# Fitting a nanobody to the helical face of a methyltransferase domain

The surface our nanobody covers is formed by two helical stretches and the loops beside them. It belongs to a methyltransferase type 11 domain-containing protein from a Candidatus Acetothermia bacterium. Every structure and outcome we will see is computed, and none is measured in an assay.

Here is the target: MSYYGRASARLYSLLIDPLLRKLRERITSLCIAEGVTAALDIACATGAQCRSLHSAGIRSTGIDLAPEMIAAARRISPPEIEYLIGSALELPFPDGTFPGAILSLCLHEHPFIEQDRMVAEAVRVTRPGGAVIVAEYSPPRRPRPEWWLINAIERVAGKEHFRNFRKFVRAGGIVRFEPLLPSIGRRVPIFGGGVTILVARVPKRAA

And here is the starting binder: DVQLVESGGGLVQPGGSLRLSCAASESNFSRYFMAWYRQGPGEQRELVAVISSDGITFYADSVKGRFTISRDNAKNMVYLLMSNLRPEDTAVYYCNRPNRGPWGQGTQVTVSS

A model of the two together, with the target as the first chain:
Amino acid sequence: MSYYGRASARLYSLLIDPLLRKLRERITSLCIAEGVTAALDIACATGAQCRSLHSAGIRSTGIDLAPEMIAAARRISPPEIEYLIGSALELPFPDGTFPGAILSLCLHEHPFIEQDRMVAEAVRVTRPGGAVIVAEYSPPRRPRPEWWLINAIERVAGKEHFRNFRKFVRAGGIVRFEPLLPSIGRRVPIFGGGVTILVARVPKRAA
Amino acid sequence: DVQLVESGGGLVQPGGSLRLSCAASESNFSRYFMAWYRQGPGEQRELVAVISSDGITFYADSVKGRFTISRDNAKNMVYLLMSNLRPEDTAVYYCNRPNRGPWGQGTQVTVSS
């Protein structure tokens, strides 16, 4: 975890894990609603999203660049969940491999050109008719208490993390990805609108 | 082996309310997402509501604001409180874990004037 010290990483986990649990379970419910039976979680960290999917009967695969995160994910996850070390900038899967692909709160930590490439890769590995799910910060028109809590949490996460967060938010947050996604069928606000989940559907082949 | 028994259906007038119940026999019930589905005449089974192990809920757009899913992990029960029922809510309602067969018998809900 090159962006956090060990003390900062522990504090970050304690402060935001209950919020992340709500987000993870909402994403899983959306996968159920979209008929997703298997999904890739991109930048999966220690596999919490993958475990949520697994508890809903969805076959899950996680990928993360950090070997330490993948090692932890394997230790604490059921053996049915597959974990790989790899880059979200060049996913090691053929086109159309997964019924669903998830990018949750991972894009804002990257330069904009990398964010665009990560979204393109998520779309590429999702099968025709499949779902791409993106969850990211969305600055609300009228700030609510949840938004200020998000700001406080991101500030505590460290200087570089907060700078990337602020830069991402100034650029419009999740709205920046809408032109990069195929047909968006759902826009689901959470945490008072401070985070939005986009559910996009990859087109089926033309008849 | 898990058995799921749905109950509480019946005939109701438009605008009425019903509470459906689902009894599960599984000892690890509290670890799983649970869902209500429905199937109208000649239609495919569709998702109605989902509840996570921690009680986080999701609803189909057609029922949002009218239906409430809940669970009682101590009793291994899932509930669906249906309010402001409409004729298009007429269906057999099923409770299950997502992405799991086989299905139970379901419980019939009929909304007619």
């Amino acid at each position: 975890m090159s962006y956090y010290g060990r003390a900062s990483a522990r504090l970050y986990s304690l402060l935001i894990d209950p919020l992340l649990r709500k987000l993870r379970e909402r994403i899983t419910s959306l996968c159920i609603a979209e008929g997703v039976t298997a999904a890739l979680d991109i930048a999966c960290a220690t596999g919490a999203q993958c475990r949520s999917l697994h508890s809903a009967g969805i076959r899950s695969t996680g990928i993360d660049l950090a070997p330490e995160m993948i090692a932890a994910a394997r230790r604490i996850s059921p053996p049915e969940i597959e974990y790989l070390i790899g880059s979200a900038l060049e996913l090691p899967f053929p086109d159309g491999t997964f019924p669903g692909a998830i990018l949750s709160l991972c894009l804002h930590e990257h330069p904009f050109i990398e964010q665009d490439r990560m979204v393109a890769e998520a779309v590429r590995v999702t099968r025709p008719g499949g779902a791409v799910i993106v969850a990211e910060y969305s600055p609300p028109r009228r700030p609510r208490p949840e938004w200020w809590l998000i700001n406080a949490i991101e500030r505590v996460a460290g200087k570089e993390h907060f700078r990337n967060f602020r830069k991402f938010v100034r650029a419009g947050g999740i709205v920046r990805f809408e032109p990069l996604l195929p047909s968006i069928g759902r826009r689901v606000p959470i945490f008072g609108g401070g985070v939005t989940i986009l559910v996009a559907r990859v087109p089926k082949r033309a008849a | 082996d898990v058995q799921l028994v749905e109950s509480g259906g019946g005939l109701v007038q438009p605008g009425g309310s019903l509470r459906l119940s689902c009894a599960a026999s599984e000892s690890n019930f509290s670890r799983y997402f649970m869902a209500w589905y429905r199937q109208g005449p000649g239609e495919q089974r569709e998702l109605v509501a989902v509840i996570s192990s921690d009680g986080i809920t999701f609803y189909a757009d057609s029922v949002k604001g009218r239906f409430t899913i809940s669970r009682d992990n101590a009793k291994n029960m899932v509930y669906l409180l249906m309010s402001n029922l409409r004729p298009e809510d007429t269906a057999v309602y099923y409770c299950n874990r997502p992405n799991r067969g086989p299905w139970g018998q379901g419980t019939q809900v009929t909304v007619s004037s």

Numbering runs sequentially along each chain and follows no antibody scheme. We compare each mutant with the incumbent, the best design so far.

## 1. Binder positions 32 and 33

We begin in CDR1, with phenylalanine in place of Tyr32 and asparagine in place of Phe33. Tyr32 only grazes the target's Ser55, while Phe33 lies across its Glu25, Thr28, Ile32, Ser55 and Ala56.

Predicted binding is severely impaired, and we keep the starting design. The mutant has no reliable pose. A small amide probably cannot replace a ring that spans both helices, though the two mutations are not tested apart.

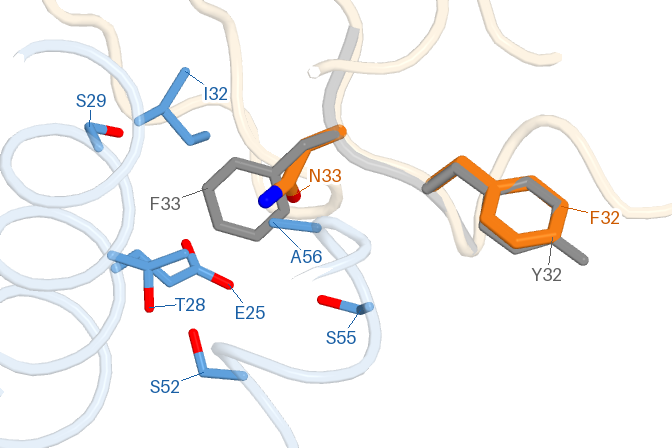
Asn33 and Phe32 laid onto the earlier pose near target Thr28, Ile32 and Ser55, with old side chains gray, new ones orange and target residues blue. Only one of the repeated predictions is pictured each time, with dashes for its possible hydrogen bonds; some don't hold up in repeat predictions, and the text doesn't count them.

## 2. Binder positions 32 and 98

Now take alanine in place of Tyr32 and asparagine in place of Pro98. The tyrosine brushes target Ser55, and the proline, in CDR3, rests on target Ile32.

This variant's computed binding is far weaker than the incumbent's. Again, no trustworthy pose emerges. Losing proline's rigid, nonpolar ring may matter, as may losing the tyrosine's bulk.

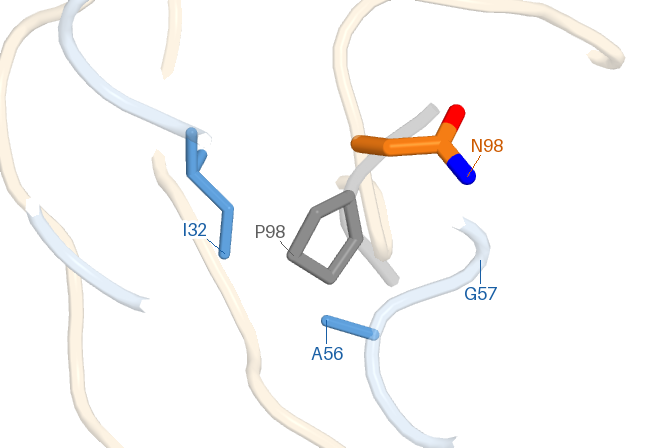
Asn98 in place of proline, with target Ile32, Ala56 and Gly57.

## 3. Binder positions 56 and 99

Next comes leucine in place of both Ile56 and Asn99. Ile56, in CDR2, leans on target Lys22 and Glu25. Asn99 skims target Val36, Thr37, Ala56, Gly57 and Ile58.

With these applied, binding is expected to be roughly maintained, so the incumbent stays. Leu56 keeps both neighbors and adds target Arg26, while Leu99 meets target Gly35 and Ile58. The extra contact apparently buys little.

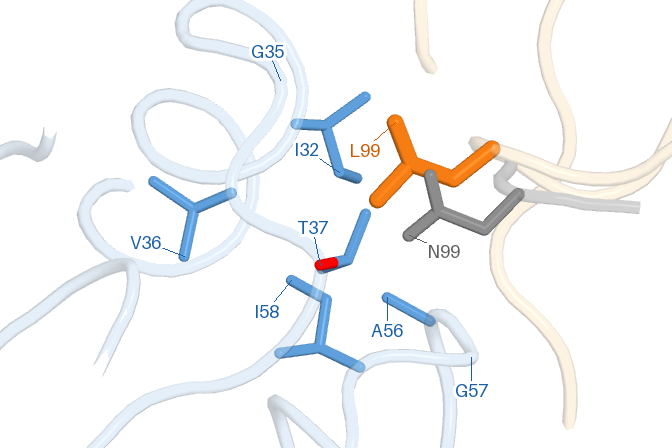
Leu99 in place of asparagine, with target Gly35, Val36, Thr37 and Ile58.

## 4. Binder positions 31 and 33

Here we have glutamate in place of Arg31 and tyrosine in place of Phe33. The arginine hardly reaches target Ser55, and the phenylalanine covers the patch around target Thr28 and Ile32.

For predicted binding, the pair is beneficial, and this mutant becomes the incumbent. Glu31 remains marginal. Tyr33 keeps the packing, except against Glu25, and makes hydrogen bonds to target Ser52 and, backbone to backbone, to Ser55. Elsewhere, the binder's Asn99 engages target Val36 and Thr37, and its Ile56 leaves Lys22. A hydroxyl anchoring the ring is a plausible explanation, although the charge reversal at 31 could contribute.

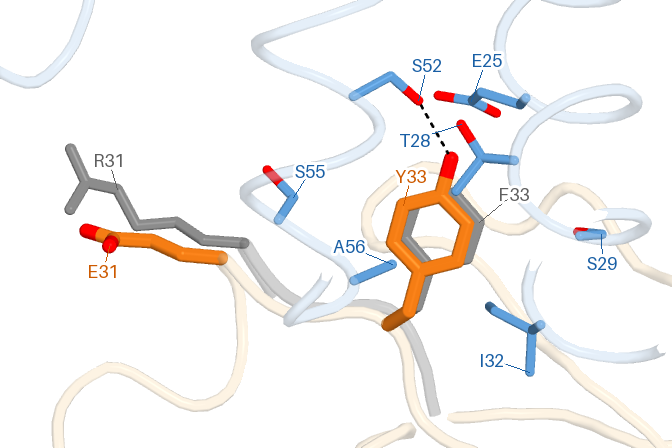
Tyr33 and Glu31 in place of phenylalanine and arginine, with target Thr28, Ile32, Ser52 and Ser55.

## 5. Binder positions 56 and 101

Consider glycine in place of Ile56 and lysine in place of Gly101. The isoleucine now rests on target Glu25 alone, and Gly101 has no lasting contact.

Modelled binding is improved, and we carry both mutations forward. Gly56 scarcely meets Glu25, and Lys101 finds no steady partner, so the contacts do not explain the gain. Perhaps glycine lets CDR2 settle more comfortably.

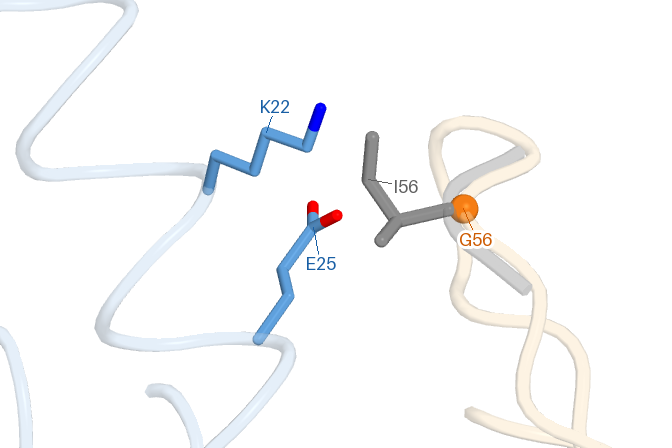
Gly56 in place of isoleucine, with target Lys22 and Glu25.

## 6. Binder positions 54 and 100

This mutant has glutamate in place of Asp54 and histidine in place of Arg100. Asp54 forms a salt bridge with target Arg21 while sitting near the like-charged Glu25. Arg100 makes no steady contact.

Its predicted binding is stronger than the incumbent's, and it takes over. Glu54 has the same two neighbors, and His100 stays unengaged. A longer acid might reach Arg21 more easily, but the contacts show no clear reason.

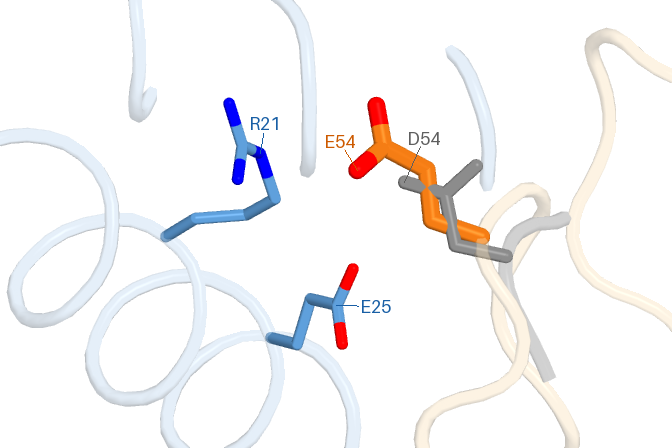
Glu54 in place of aspartate, with target Arg21 and Glu25.

## 7. Binder positions 54 and 56

Staying in CDR2, we put serine in place of Glu54 and isoleucine in place of Gly56. The glutamate pairs with target Arg21, and the glycine just brushes Glu25.

With these applied, computed binding is sharply reduced, and both are dropped. Ser54 hydrogen-bonds to target Glu25 and Ile56 packs against it, but the salt bridge is gone, and binder Phe58 loses target Arg26. The charge pair may be worth more than a neutral hydrogen bond, though restoring bulk at 56 could also cost something.

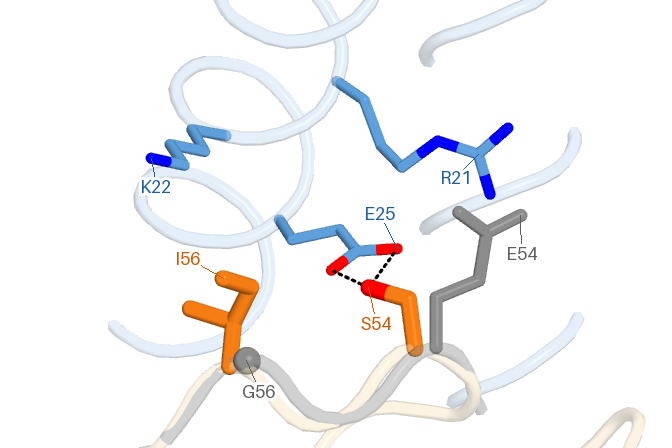
Ser54 and Ile56 in place of glutamate and glycine, with target Arg21, Lys22 and Glu25.

## 8. Binder positions 31 and 32

Back in CDR1, we try tyrosine in place of Glu31 and tryptophan in place of Tyr32. In the incumbent, both touch only target Ser55, Glu31 through a backbone hydrogen bond and Tyr32 by packing.

The pair is predicted to benefit binding, giving us a new incumbent. Both rings lie against target His54 and Ser55, and Tyr31 also hydrogen-bonds to His54. Broad aromatic side chains suit a histidine's flat ring, and together they seem to extend the interface along this helix.

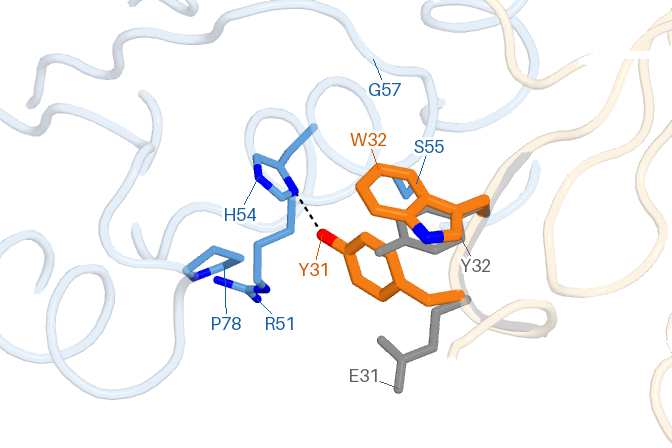
Tyr31 and Trp32 in place of glutamate and tyrosine, with target Arg51, His54 and Ser55.

## 9. Binder positions 33 and 98

What about phenylalanine in place of Tyr33 and glutamine in place of Pro98? Both old residues press on target Ile32, and the tyrosine also hydrogen-bonds to target Ser52 and Ser55.

Predicted binding is greatly impaired, so the incumbent stands. Phe33 keeps the packing and the backbone bond but cannot bond to Ser52. Gln98 still touches Ile32 and bonds to the backbone of target Val36, while binder Trp32 loses His54. The missing hydroxyl, a looser CDR3, or both could be responsible.

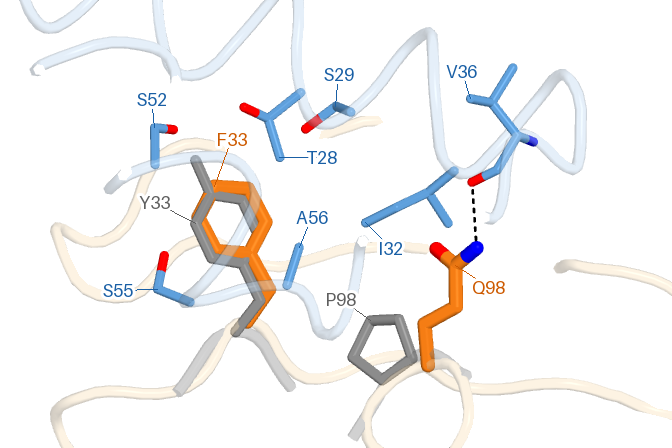
Phe33 and Gln98 in place of tyrosine and proline, with target Ile32, Val36, Ser52 and Ser55.

## 10. Binder positions 54 and 58

Now we put arginine in place of Glu54 and lysine in place of Phe58. Glu54 bridges to target Arg21, and Phe58 covers target Arg26, Ser29, Leu30 and Ala33.

Here the modelled binding is much weaker than the incumbent's, and we keep neither mutation. Arg54 lies against the like-charged Arg21. Lys58 retains only Ser29 and comes near target Arg186. Binder Asn99 picks up Thr37, but Val50 loses target Ile32. Repulsion and lost nonpolar cover probably combine.

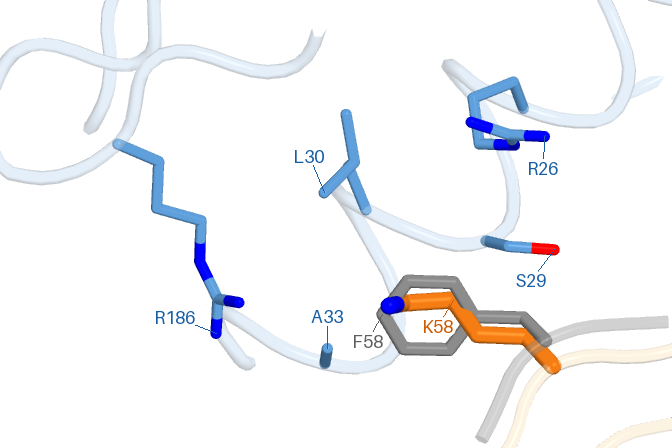
Lys58 in place of phenylalanine, with target Arg26, Ser29, Leu30, Ala33 and Arg186.

## 11. Binder positions 31 and 32

With arginine in place of Tyr31 and tyrosine in place of Trp32, we restore two starting residues. The rings they replace both sit on target His54 and Ser55.

Binding is expected to be reduced, and the incumbent remains. Arg31 makes a backbone hydrogen bond to Ser55 and Tyr32 packs against it, but neither holds His54. That supports the idea that covering this histidine helps.

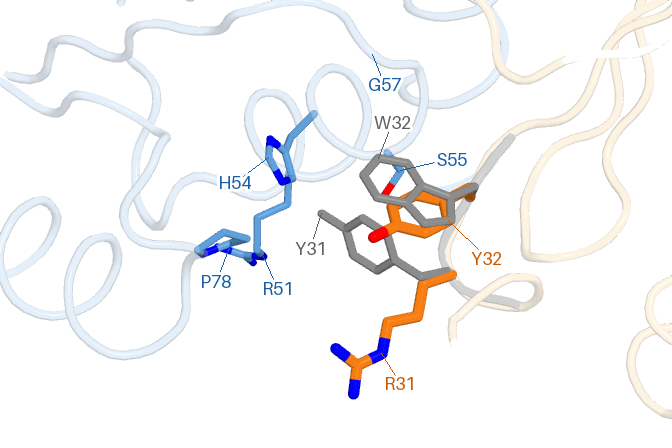
Arg31 and Tyr32 in place of tyrosine and tryptophan, with target His54 and Ser55.

## 12. Binder positions 56 and 98

Next is leucine in place of both Gly56 and Pro98. The glycine lightly touches target Glu25, and the proline sits on target Ile32.

For computed binding, this is very harmful, and we set it aside. Leu56 packs against Glu25, and Leu98 against target Ile32 and Ala56. Yet the binder's framework Leu47 loses target Ile32 and Ala33, and its Val50 loses Ile32. The added bulk may lever the surfaces apart. Since Leu56 appeared in mutant 3 without apparent harm, position 98 is the likelier suspect.

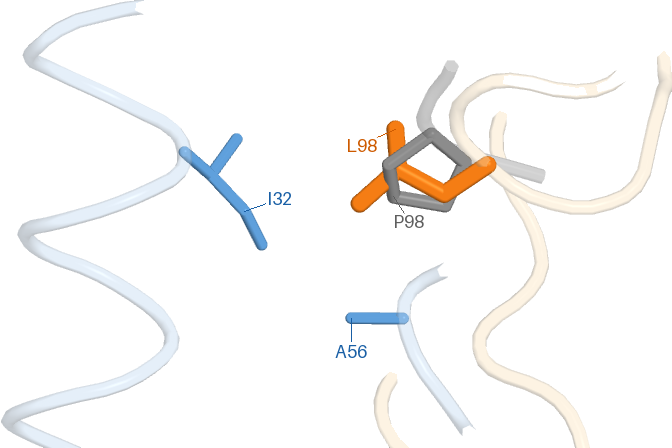
Leu98 in place of proline, with target Ile32 and Ala56.

## 13. Binder positions 31 and 33

Take isoleucine in place of Tyr31 and serine in place of Tyr33. The first tyrosine engages target His54 and Ser55, and the second spans target Thr28, Ile32, Ser52, Ser55 and Ala56.

Predicted binding is severely impaired, and the incumbent is unchanged. No dependable pose is found. As in mutant 1, a small polar residue at 33 probably leaves the central patch uncovered, and here the ring at 31 is missing too.

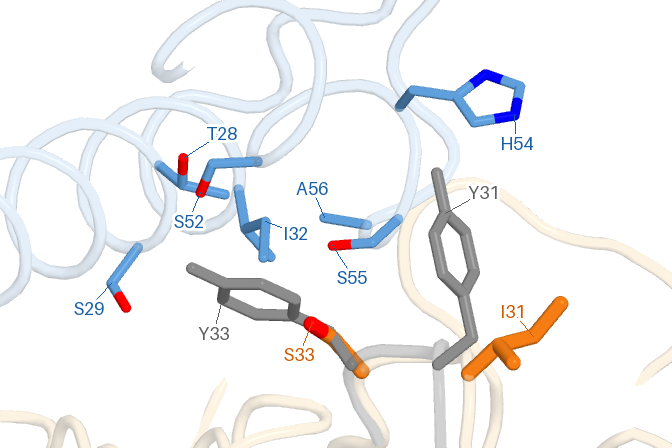
Ser33 and Ile31 in place of two tyrosines, with target Thr28, Ile32, Ser52 and His54.

## 14. Binder positions 31 and 52

Here we put asparagine in place of both Tyr31 and the binder's Ser52. Tyr31 holds target His54 and Ser55, while the serine both packs against and hydrogen-bonds to target Glu25.

This variant's expected binding is far weaker than the incumbent's, so it goes no further. Asn31 loses His54 and only grazes Ser55. Asn52 keeps the hydrogen bond without the packing, and binder Asn99 gains Thr37. The drop exceeds that of mutant 11, which also lacks Tyr31, hinting that serine's compact fit matters as well.

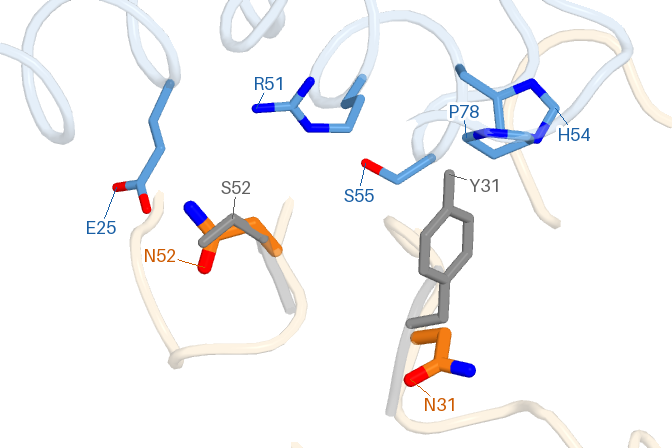
Asn31 and Asn52 in place of tyrosine and serine, with target Glu25, His54 and Ser55.

## 15. Binder positions 31 and 99

Now consider alanine in place of Tyr31 and threonine in place of Asn99. The tyrosine lies on target His54 and Ser55, and the asparagine skims the target loops around Val36 and Gly57.

With these applied, predicted binding is reduced, and the incumbent holds. Ala31 makes just a backbone hydrogen bond to Ser55, and binder Trp32 also slips off His54. Thr99 packs on target Thr37 and Gly57 and bonds to the latter's backbone. Those contacts apparently do not make up for uncovering the histidine.

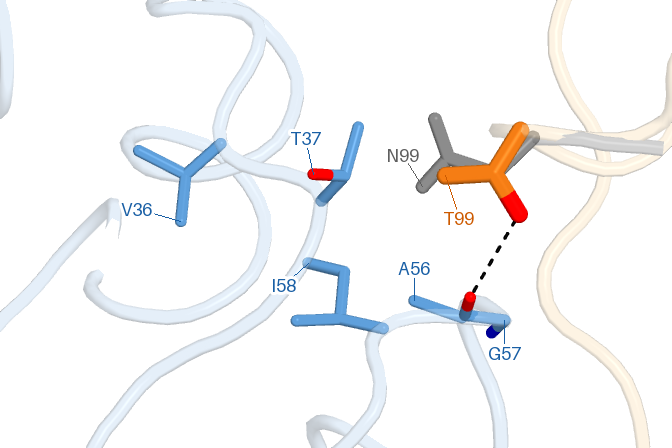
Thr99 in place of asparagine, with target Val36, Thr37 and Gly57.

## What this target wants

The best design overall is mutant 8, which carries Tyr31, Trp32, Tyr33, Glu54, Gly56, His100 and Lys101. It is predicted to bind far better than the starting design, with a confidently modelled interface.

Its sequence is: DVQLVESGGGLVQPGGSLRLSCAASESNFSYWYMAWYRQGPGEQRELVAVISSEGGTFYADSVKGRFTISRDNAKNMVYLLMSNLRPEDTAVYYCNRPNHKPWGQGTQVTVSS

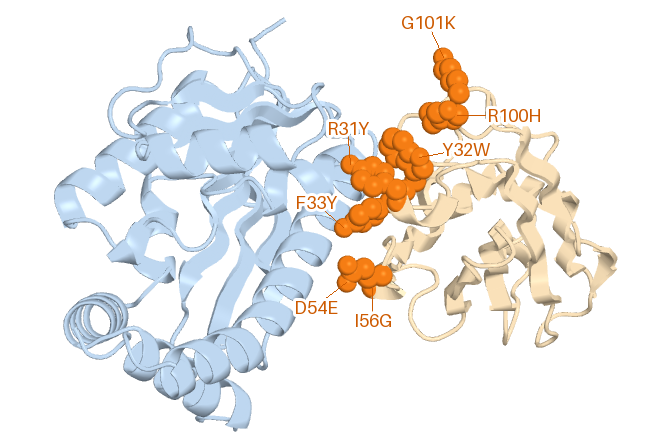
The final complex, with the target pale blue, the binder pale orange and the side chains that differ from the start as orange spheres.

Mutations always come in pairs here, so single-position lessons are inferences. The predictions favor an aromatic CDR1, with tyrosine at 33 spanning both helices and bonding to target Ser52, and with tyrosine at 31 and tryptophan at 32 covering target His54 and Ser55.

They favor nonpolar cover of target Ile32 by the binder's Leu47, Val50 and Pro98, with Phe58 lying over target Leu30 and Ala33. At the polar edge, they favor a small serine at binder position 52 against target Glu25, and glutamate at 54 facing Arg21. Glycine at 56 belongs to the best design for unclear reasons, and positions 99 to 101 show no clear preference.

By the same predictions, we should avoid small polar residues at 33, loss of the ring at 31, positive charges at 54 and 58, and replacement of Pro98.